The target was a DUF3892 domain-containing protein from Comamonadaceae.

Target sequence: MAQHAITAVHFKDGKMDLVAIHPVVEKEFGSTEFALGTAQRISVGECAKLVAAGEEVCLARRTESHGWEIVCDVRLLPGGTELTGVDIADRPNDALQHLPAWD

Starting nanobody, numbered sequentially along the chain: QLQLVESGGGLVQAGGSMRLSCAASGSFSAIYVGWHRQAPGKQRELVAAINVEGTYYDDSVKGRFTISRDNTKNTVYLQMNSLKVEDTAVYYCARVRLHRGRLETYWGQGTQVTVSS

A model of the two together, with the target as the first chain:
């Protein structure tokens, strides 16, 4: 199963509709450092399907040194169609809504 | 803990073929899976790897070895053709995952491949 990172979000009419999602990869084969592959913009619904299928999704943000750091894991809210970031205790947080947004 | 099951090693004549398998538990996610080998008196070296974006092969095996995966079985294979005595080594499966911001590498116990002349 693949691992993914969300780095940005898009809102339409005040509601999140798209996420920018990357595959997590190593910087080079054999490296101990991770990188993010090419971003794709997918719907929140498509992302929810990845999570429901057991693929791991996290949030990532740029560091001051031009790398990436992992913020938290992403889970589904009850009902199975909405995404949320979670803290270490698996409680919903607001990290997803505070990712950079694009126009 | 991670459960990696390596299989397929053994004795083969030079010029022969062999397939190695590396299966992981069904809930295990990984950013890449690789095969490493260690011959007696040598350092462990990366032989082949596969991630979501592609494959890698060391020059010494390119054209002879093929890495592939079966996502339905969460298993990665190394098909080794045209084997040479120099391919004799212990072969290790490695799986790397990102968990809570940290890279974690999981090694199999190794399987011996012996190529006789």
């Amino acid at each position: 199963m693949a691992q993914h990172a969300i780095t940005a979000v898009h809102f339409k009419d005040g509601k999140m509709d798209l996420v920018a999602i990357h595959p997590v990869v190593e910087k080079e084969f054999g490296s101990t450092e991770f990188a993010l592959g090419t971003a794709q913009r997918i719907s929140v619904g498509e992302c929810a399907k990845l999570v429901a299928a057991g693929e791991e999704v996290c949030l990532a943000r740029r560091t001051e040194s031009h790398g990436w750091e992992i913020v938290c894991d992403v889970r589904l809210l009850p009902g199975g169609t909405e995404l949320t970031g979670v803290d270490i205790a698996d409680r919903p947080n607001d990290a997803l809504q505070h990712l950079p947004a694009w126009d | 803990q991670l459960q990696l099951v390596e299989s397929g090693g053994g004795l083969v004549q030079a010029g022969g073929s062999m397939r190695l398998s590396c299966a992981a538990s069904g809930s295990f996610s990984a950013i890449y899976v690789g095969w490493h080998r260690q011959a007696p008196g040598k350092q462990r070296e990366l032989v082949a790897a596969i991630n979501v974006e592609g494959t890698y092969y060391d020059d010494s095996v390119k054209g002879r070895f093929t890495i592939s995966r079966d996502n339905t079985k969460n298993t990665v294979y190394l098909q080794m053709n045209s084997l040479k005595v120099e391919d004799t080594a212990v072969y290790y499966c490695a799986r790397v995952r990102l968990h809570r911001g940290r890279l974690e590498t999981y090694w199999g116990q190794g399987t011996q491949v012996t190529v006789s002349s």

All structures and binding effects described here were computed, not measured.

The first design made the edit F28→N in the binder's CDR1, where the phenylalanine only grazed target M1. It ranked lower than the starting nanobody, which remained the reference, the best design so far and the basis for the next. Asparagine grazed M1 too, so the contacts did not explain the loss.

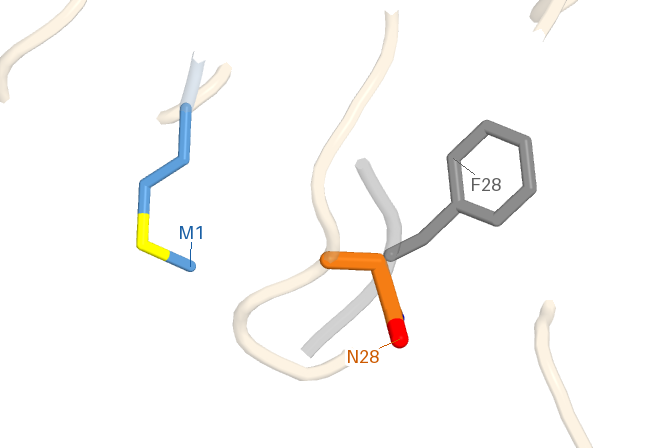
F28→N beside target M1, with the old side chain in gray, the new one in orange and the target in blue. Dashes in these pictures mark polar contacts in a single prediction; the text counts only contacts that most of the models share.

In CDR3, R97→H replaced an arginine that formed a salt bridge with target E56. The design underperformed in silico and was set aside. It could not be placed reliably on the target, but histidine, shorter and mostly uncharged, was probably a poor partner for the glutamate.

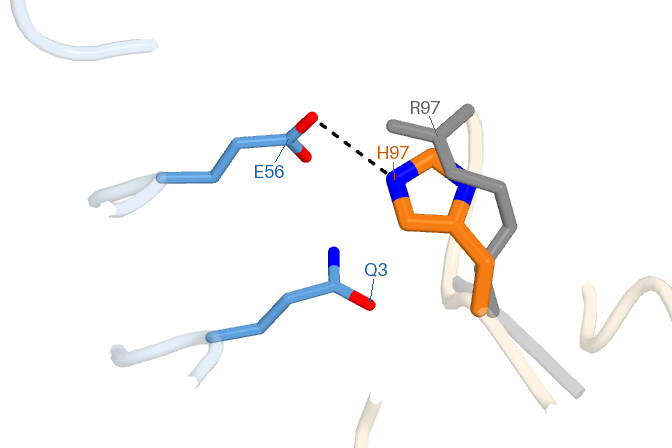
R97→H with target Q3 and E56.

Two CDR1 edits came together in S29→N and I31→L. The serine had rested against target M1, Q3 and E56, and the isoleucine against target Q3, V24, V25 and E26. The result was a large predicted loss. With no dependable model of the complex, neither the larger asparagine nor the differently branched leucine could be singled out.

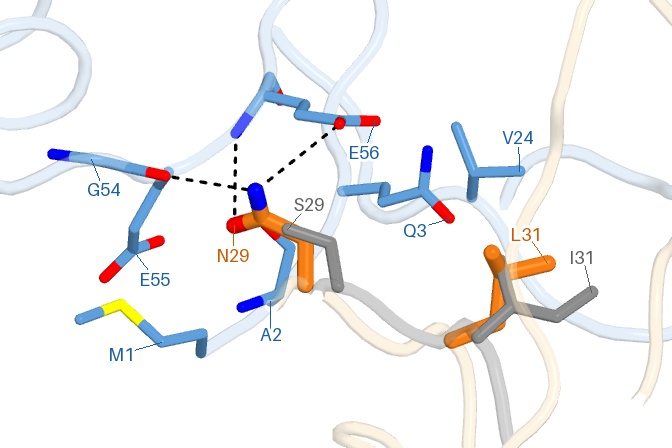
S29→N and I31→L among target M1, Q3, V24 and E56.

S29→Y changed the same serine beside target M1, Q3 and E56, while A49→N changed a CDR2 alanine that touched target F29. The pair ranked lower than the reference, and its binding geometry was uncertain. Both edits enlarged small interface residues, so crowding at either site was plausible.

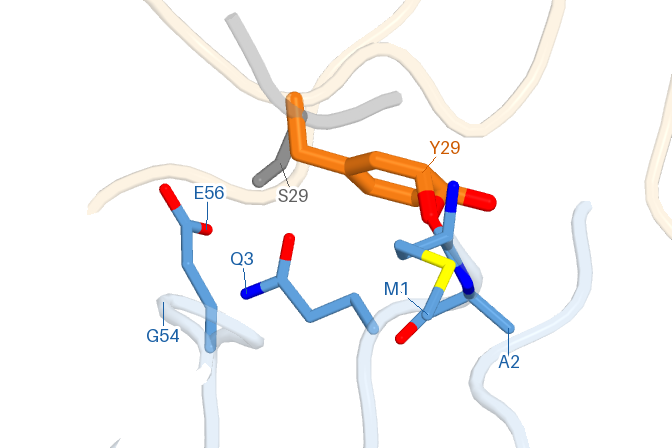
S29→Y with target M1, Q3 and E56.

G54→V added a branched side chain to a CDR2 glycine in faint contact with target F29. A predicted loss followed, with no trustworthy placement of the binder. Glycine permits backbone angles that valine disfavors, and the loop may have depended on that freedom.

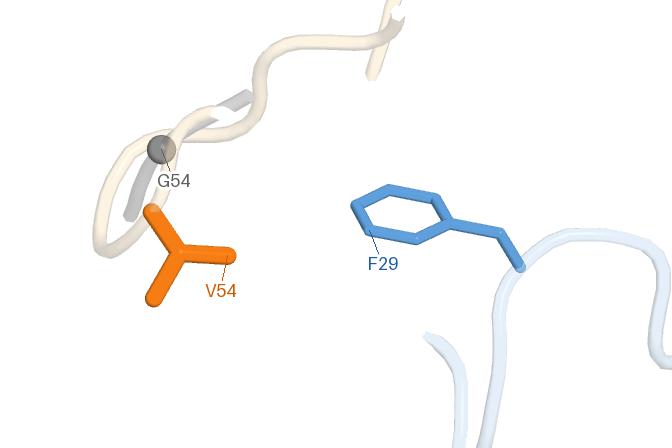
G54→V near target F29.

The next design combined G26→P, at a CDR1 position with no lasting target contact, and T55→N, at a CDR2 position that brushed target F29. It underperformed the reference in silico. No reliable structure emerged, and the sparse original contacts offered no explanation, although proline may have constrained CDR1 unfavorably.

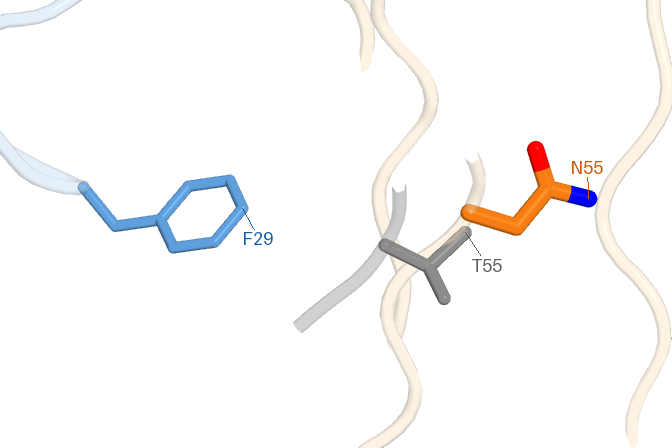
T55→N near target F29.

I31→V and Y56→A shortened two binder side chains: the isoleucine lying against target Q3, V24, V25 and E26, and a CDR2 tyrosine lying against target F29. The design ranked about level with the reference and was not adopted. Valine kept all but the E26 contact, alanine still reached F29, and binder S29 lost contact with target Q3. The tyrosine ring seemed dispensable, though opposing effects of the two edits could have cancelled.

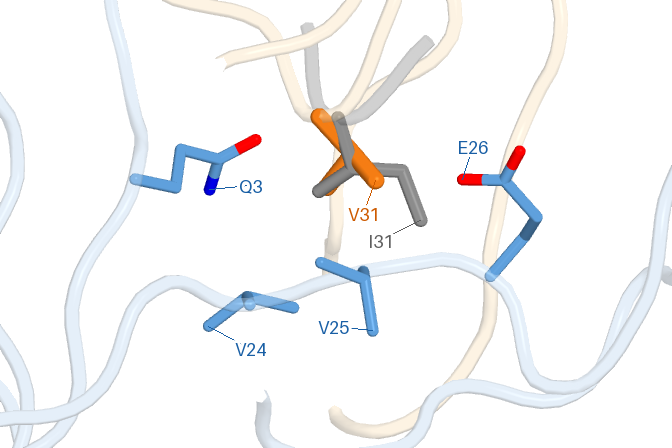
I31→V with target Q3, V24, V25 and E26.

S29→L and Y56→W enlarged the serine next to target M1, Q3 and E56 and the tyrosine next to target F29. This design ranked far lower, and its position on the target was unresolved. Every replacement of binder S29 had now accompanied a loss, suggesting a need for a small polar residue, but none had been tested alone.

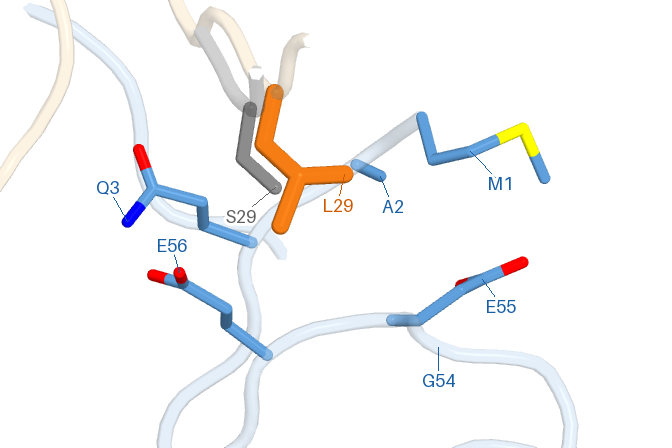
S29→L among target M1, A2, Q3 and E56.

L98→Y altered a CDR3 leucine whose side chain nestled against target V24, F34 and I70 and whose backbone hydrogen-bonded to target Q3. The predicted loss was large. The new contacts could not be established, but a likely reason was that this hydrophobic patch accommodated leucine better than a long, rigid ring carrying a hydroxyl.

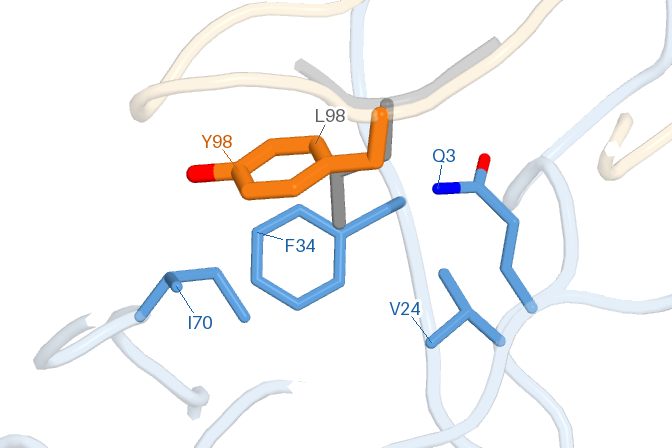
L98→Y with target Q3, V24, F34 and I70.

In CDR2, V52→S put a small polar residue in place of a valine that leaned on target P23. The ranking was essentially unchanged, and the reference was retained. Serine only skimmed target P23 and V25, which suggested that the valine's hydrophobic contact contributed little.

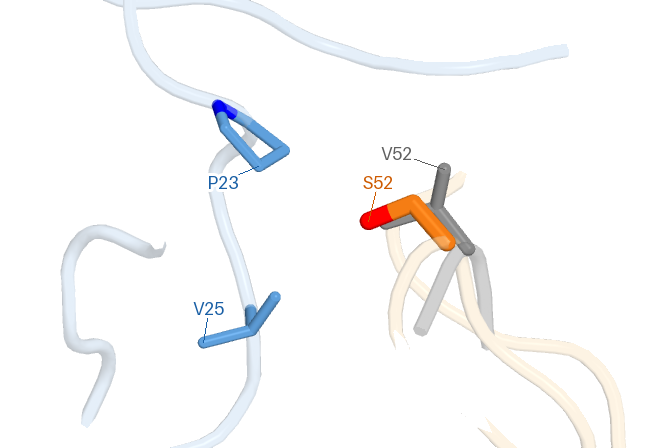
V52→S beside target P23 and V25.

I31→P replaced the CDR1 isoleucine that spanned target Q3, V24, V25 and E26. It underperformed by a wide margin in silico and yielded no credible complex. Proline restricts the backbone and lacks an amide hydrogen, so it may have distorted the loop where it met the target strand.

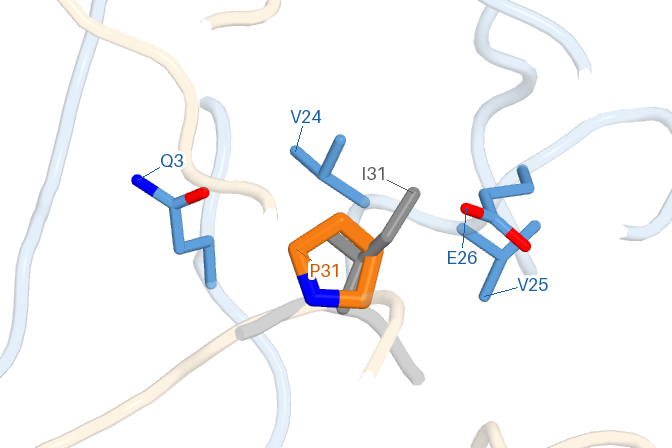
I31→P with target Q3, V24, V25 and E26.

E53→L changed a CDR2 glutamate touching target V25, and L98→M changed the leucine on target V24, F34 and I70. Together they ranked far below the reference, leaving the binding geometry undetermined. The result fitted a preference for leucine's shape at binder position 98, but removing the glutamate could equally have been responsible.

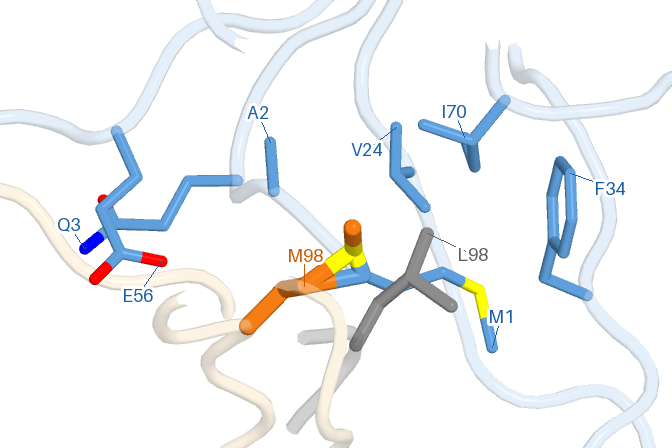
L98→M among target Q3, V24, F34 and I70.

A30→P edited a CDR1 alanine joined to target M1 by a hydrogen bond between their backbones. The design was about even with the reference and was not carried forward. Proline, which cannot donate a backbone hydrogen bond, made no persistent target contact, while binder S29 traded target Q3 for A2. A stiffer loop may have offset the missing bond.

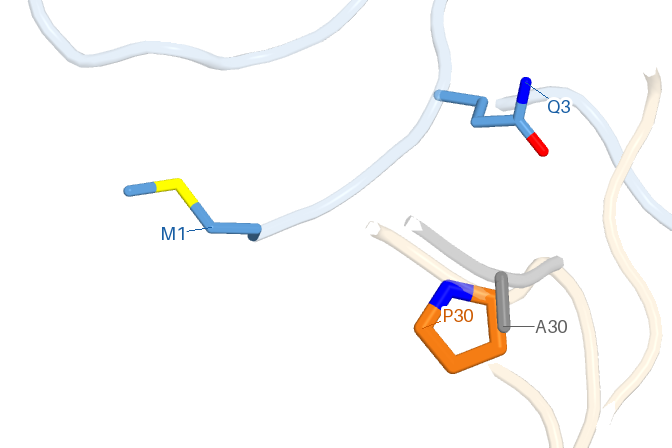
A30→P near target M1 and Q3.

F28→M, at the phenylalanine that grazed target M1, was paired with I31→L, at the isoleucine against target Q3 and V24 through E26. A large predicted loss resulted, without a reliable structure. Both designs containing I31→L had fallen sharply, hinting that this position favored branching at the β-carbon, although each carried a second edit.

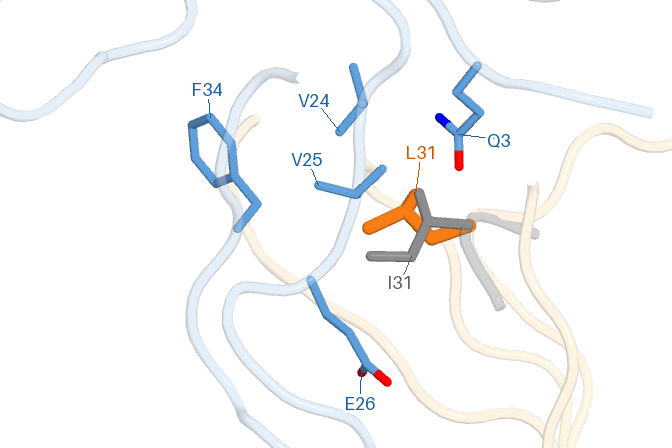
I31→L with target Q3, V24, V25, E26 and F34.

A30→V and Y56→K replaced the alanine bonded to the backbone of target M1 and the tyrosine resting on target F29. This design outperformed the reference in silico and took its place. Valine preserved the backbone bond, while lysine lay against F29 and formed a salt bridge with target E26. Binder S29 gained a hydrogen bond to the backbone of target A2, and binder D58 met target F29 as binder A49 and N51 left it. Lysine's hydrocarbon stem and charged tip plausibly suited the neighboring ring and acid, but neither edit could be credited alone.

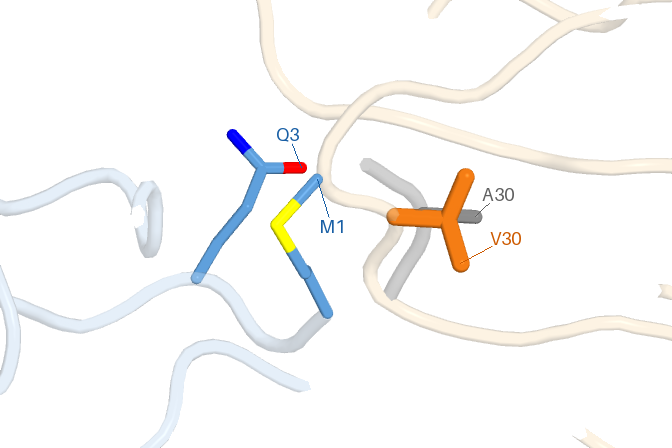
A30→V beside target M1 and Q3.

On this new reference, I31→V was made by itself, removing a methyl group from the residue against target Q3, V24, V25 and E26. It brought a predicted gain and was kept. Valine confined its contacts to target V24 and V25. Binder Y32 and A49 gained contact with target F29, and binder L103 with target E26, while the binder's K56 salt bridge and D58 contact dropped away. Keeping the β-branch with less bulk may have let the surrounding loops settle more favorably.

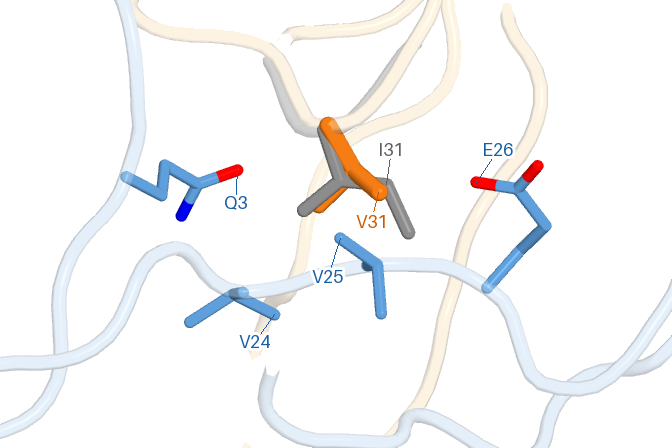
I31→V alongside target Q3, V24, V25 and E26.

In CDR3, R97→N replaced the arginine paired with target E56, and G101→A replaced a glycine at the fringe of target F34 and I70. The design ranked lower and was dropped. Asparagine lost the salt bridge and merely brushed target Q3, while alanine made only light contact with target T32, F34 and I70. Given the earlier result for R97→H, the missing charge was the likelier cause.

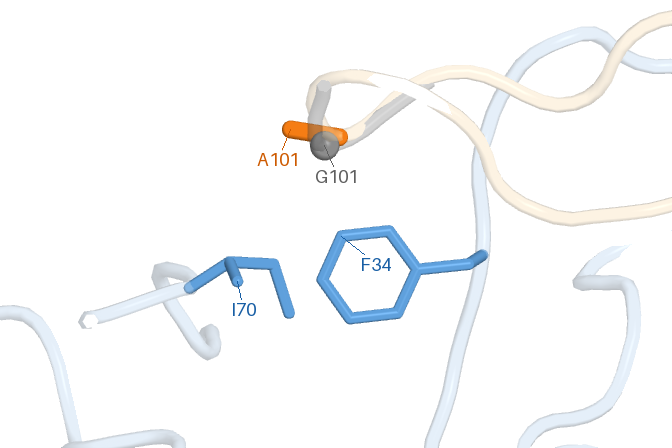
G101→A near target F34 and I70.

N51→F substituted an aromatic ring for a CDR2 asparagine hydrogen-bonded to target E26. The design underperformed severely in silico. Phenylalanine found no stable partner on the target. Binder V31 shifted from target V25 to Q3, and target F29 exchanged binder L46 and A49 for H36 and V96. Losing the hydrogen bond while adding bulk probably disturbed the fit across this region.

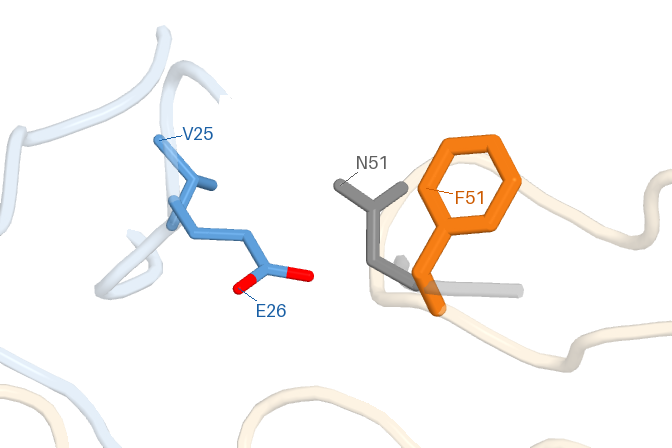
N51→F with target V25 and E26.

F28→I placed a branched aliphatic residue where the CDR1 phenylalanine lightly touched target M1. It ranked higher and became the reference. Isoleucine touched M1 just as lightly, and binder S29 lost its contact with target Q3, so the contacts did not account for the gain. Since asparagine had brought a loss here, a compact hydrophobic residue may have supported the loop's own shape.

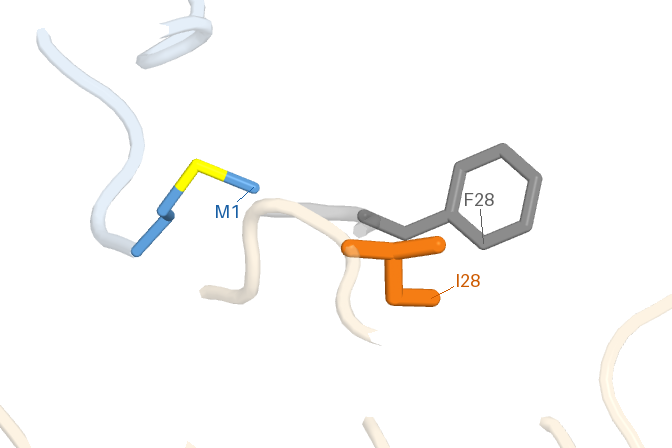
F28→I beside target M1.

The best design overall carried F28→I, A30→V, I31→V and Y56→K. It ranked far higher than the starting nanobody, and its interface was predicted with confidence.

Final sequence: QLQLVESGGGLVQAGGSMRLSCAASGSISVVYVGWHRQAPGKQRELVAAINVEGTKYDDSVKGRFTISRDNTKNTVYLQMNSLKVEDTAVYYCARVRLHRGRLETYWGQGTQVTVSS

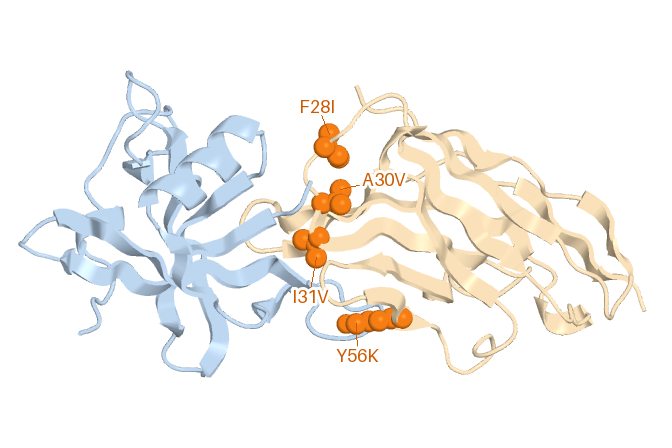
The final complex, with the target in pale blue, the binder in pale orange and the side chains that differ from the start as orange spheres.

Against this target, the predictions favored a compact CDR1. In the final model, binder S29 hydrogen-bonded to the target backbone at A2, G54 and E56, binder V30 made backbone bonds with target M1 and Q3, and the small, β-branched binder V31 lay against target V24 and V25. Isoleucine was preferred at binder position 28 despite little direct contact.

They also favored polar partners for the target's acids and hydrocarbon for its nonpolar surfaces. Binder R97 supplied a positive charge to target E56. Target E26 took a hydrogen bond from binder N51 and a salt bridge from binder K56, present in the final model though not in every earlier one. Binder L98 covered target V24, F34 and I70, binder L103 lay along target T32 through F34, and binder L46, K56 and D58 surrounded target F29.

The edits to avoid, by these predictions, were proline at binder position 31, an aromatic ring at 51 or 98, asparagine at 28 and loss of the charge at 97. Larger residues at binder position 29 and leucine at 31 also appeared unfavorable, though that evidence came only from paired edits.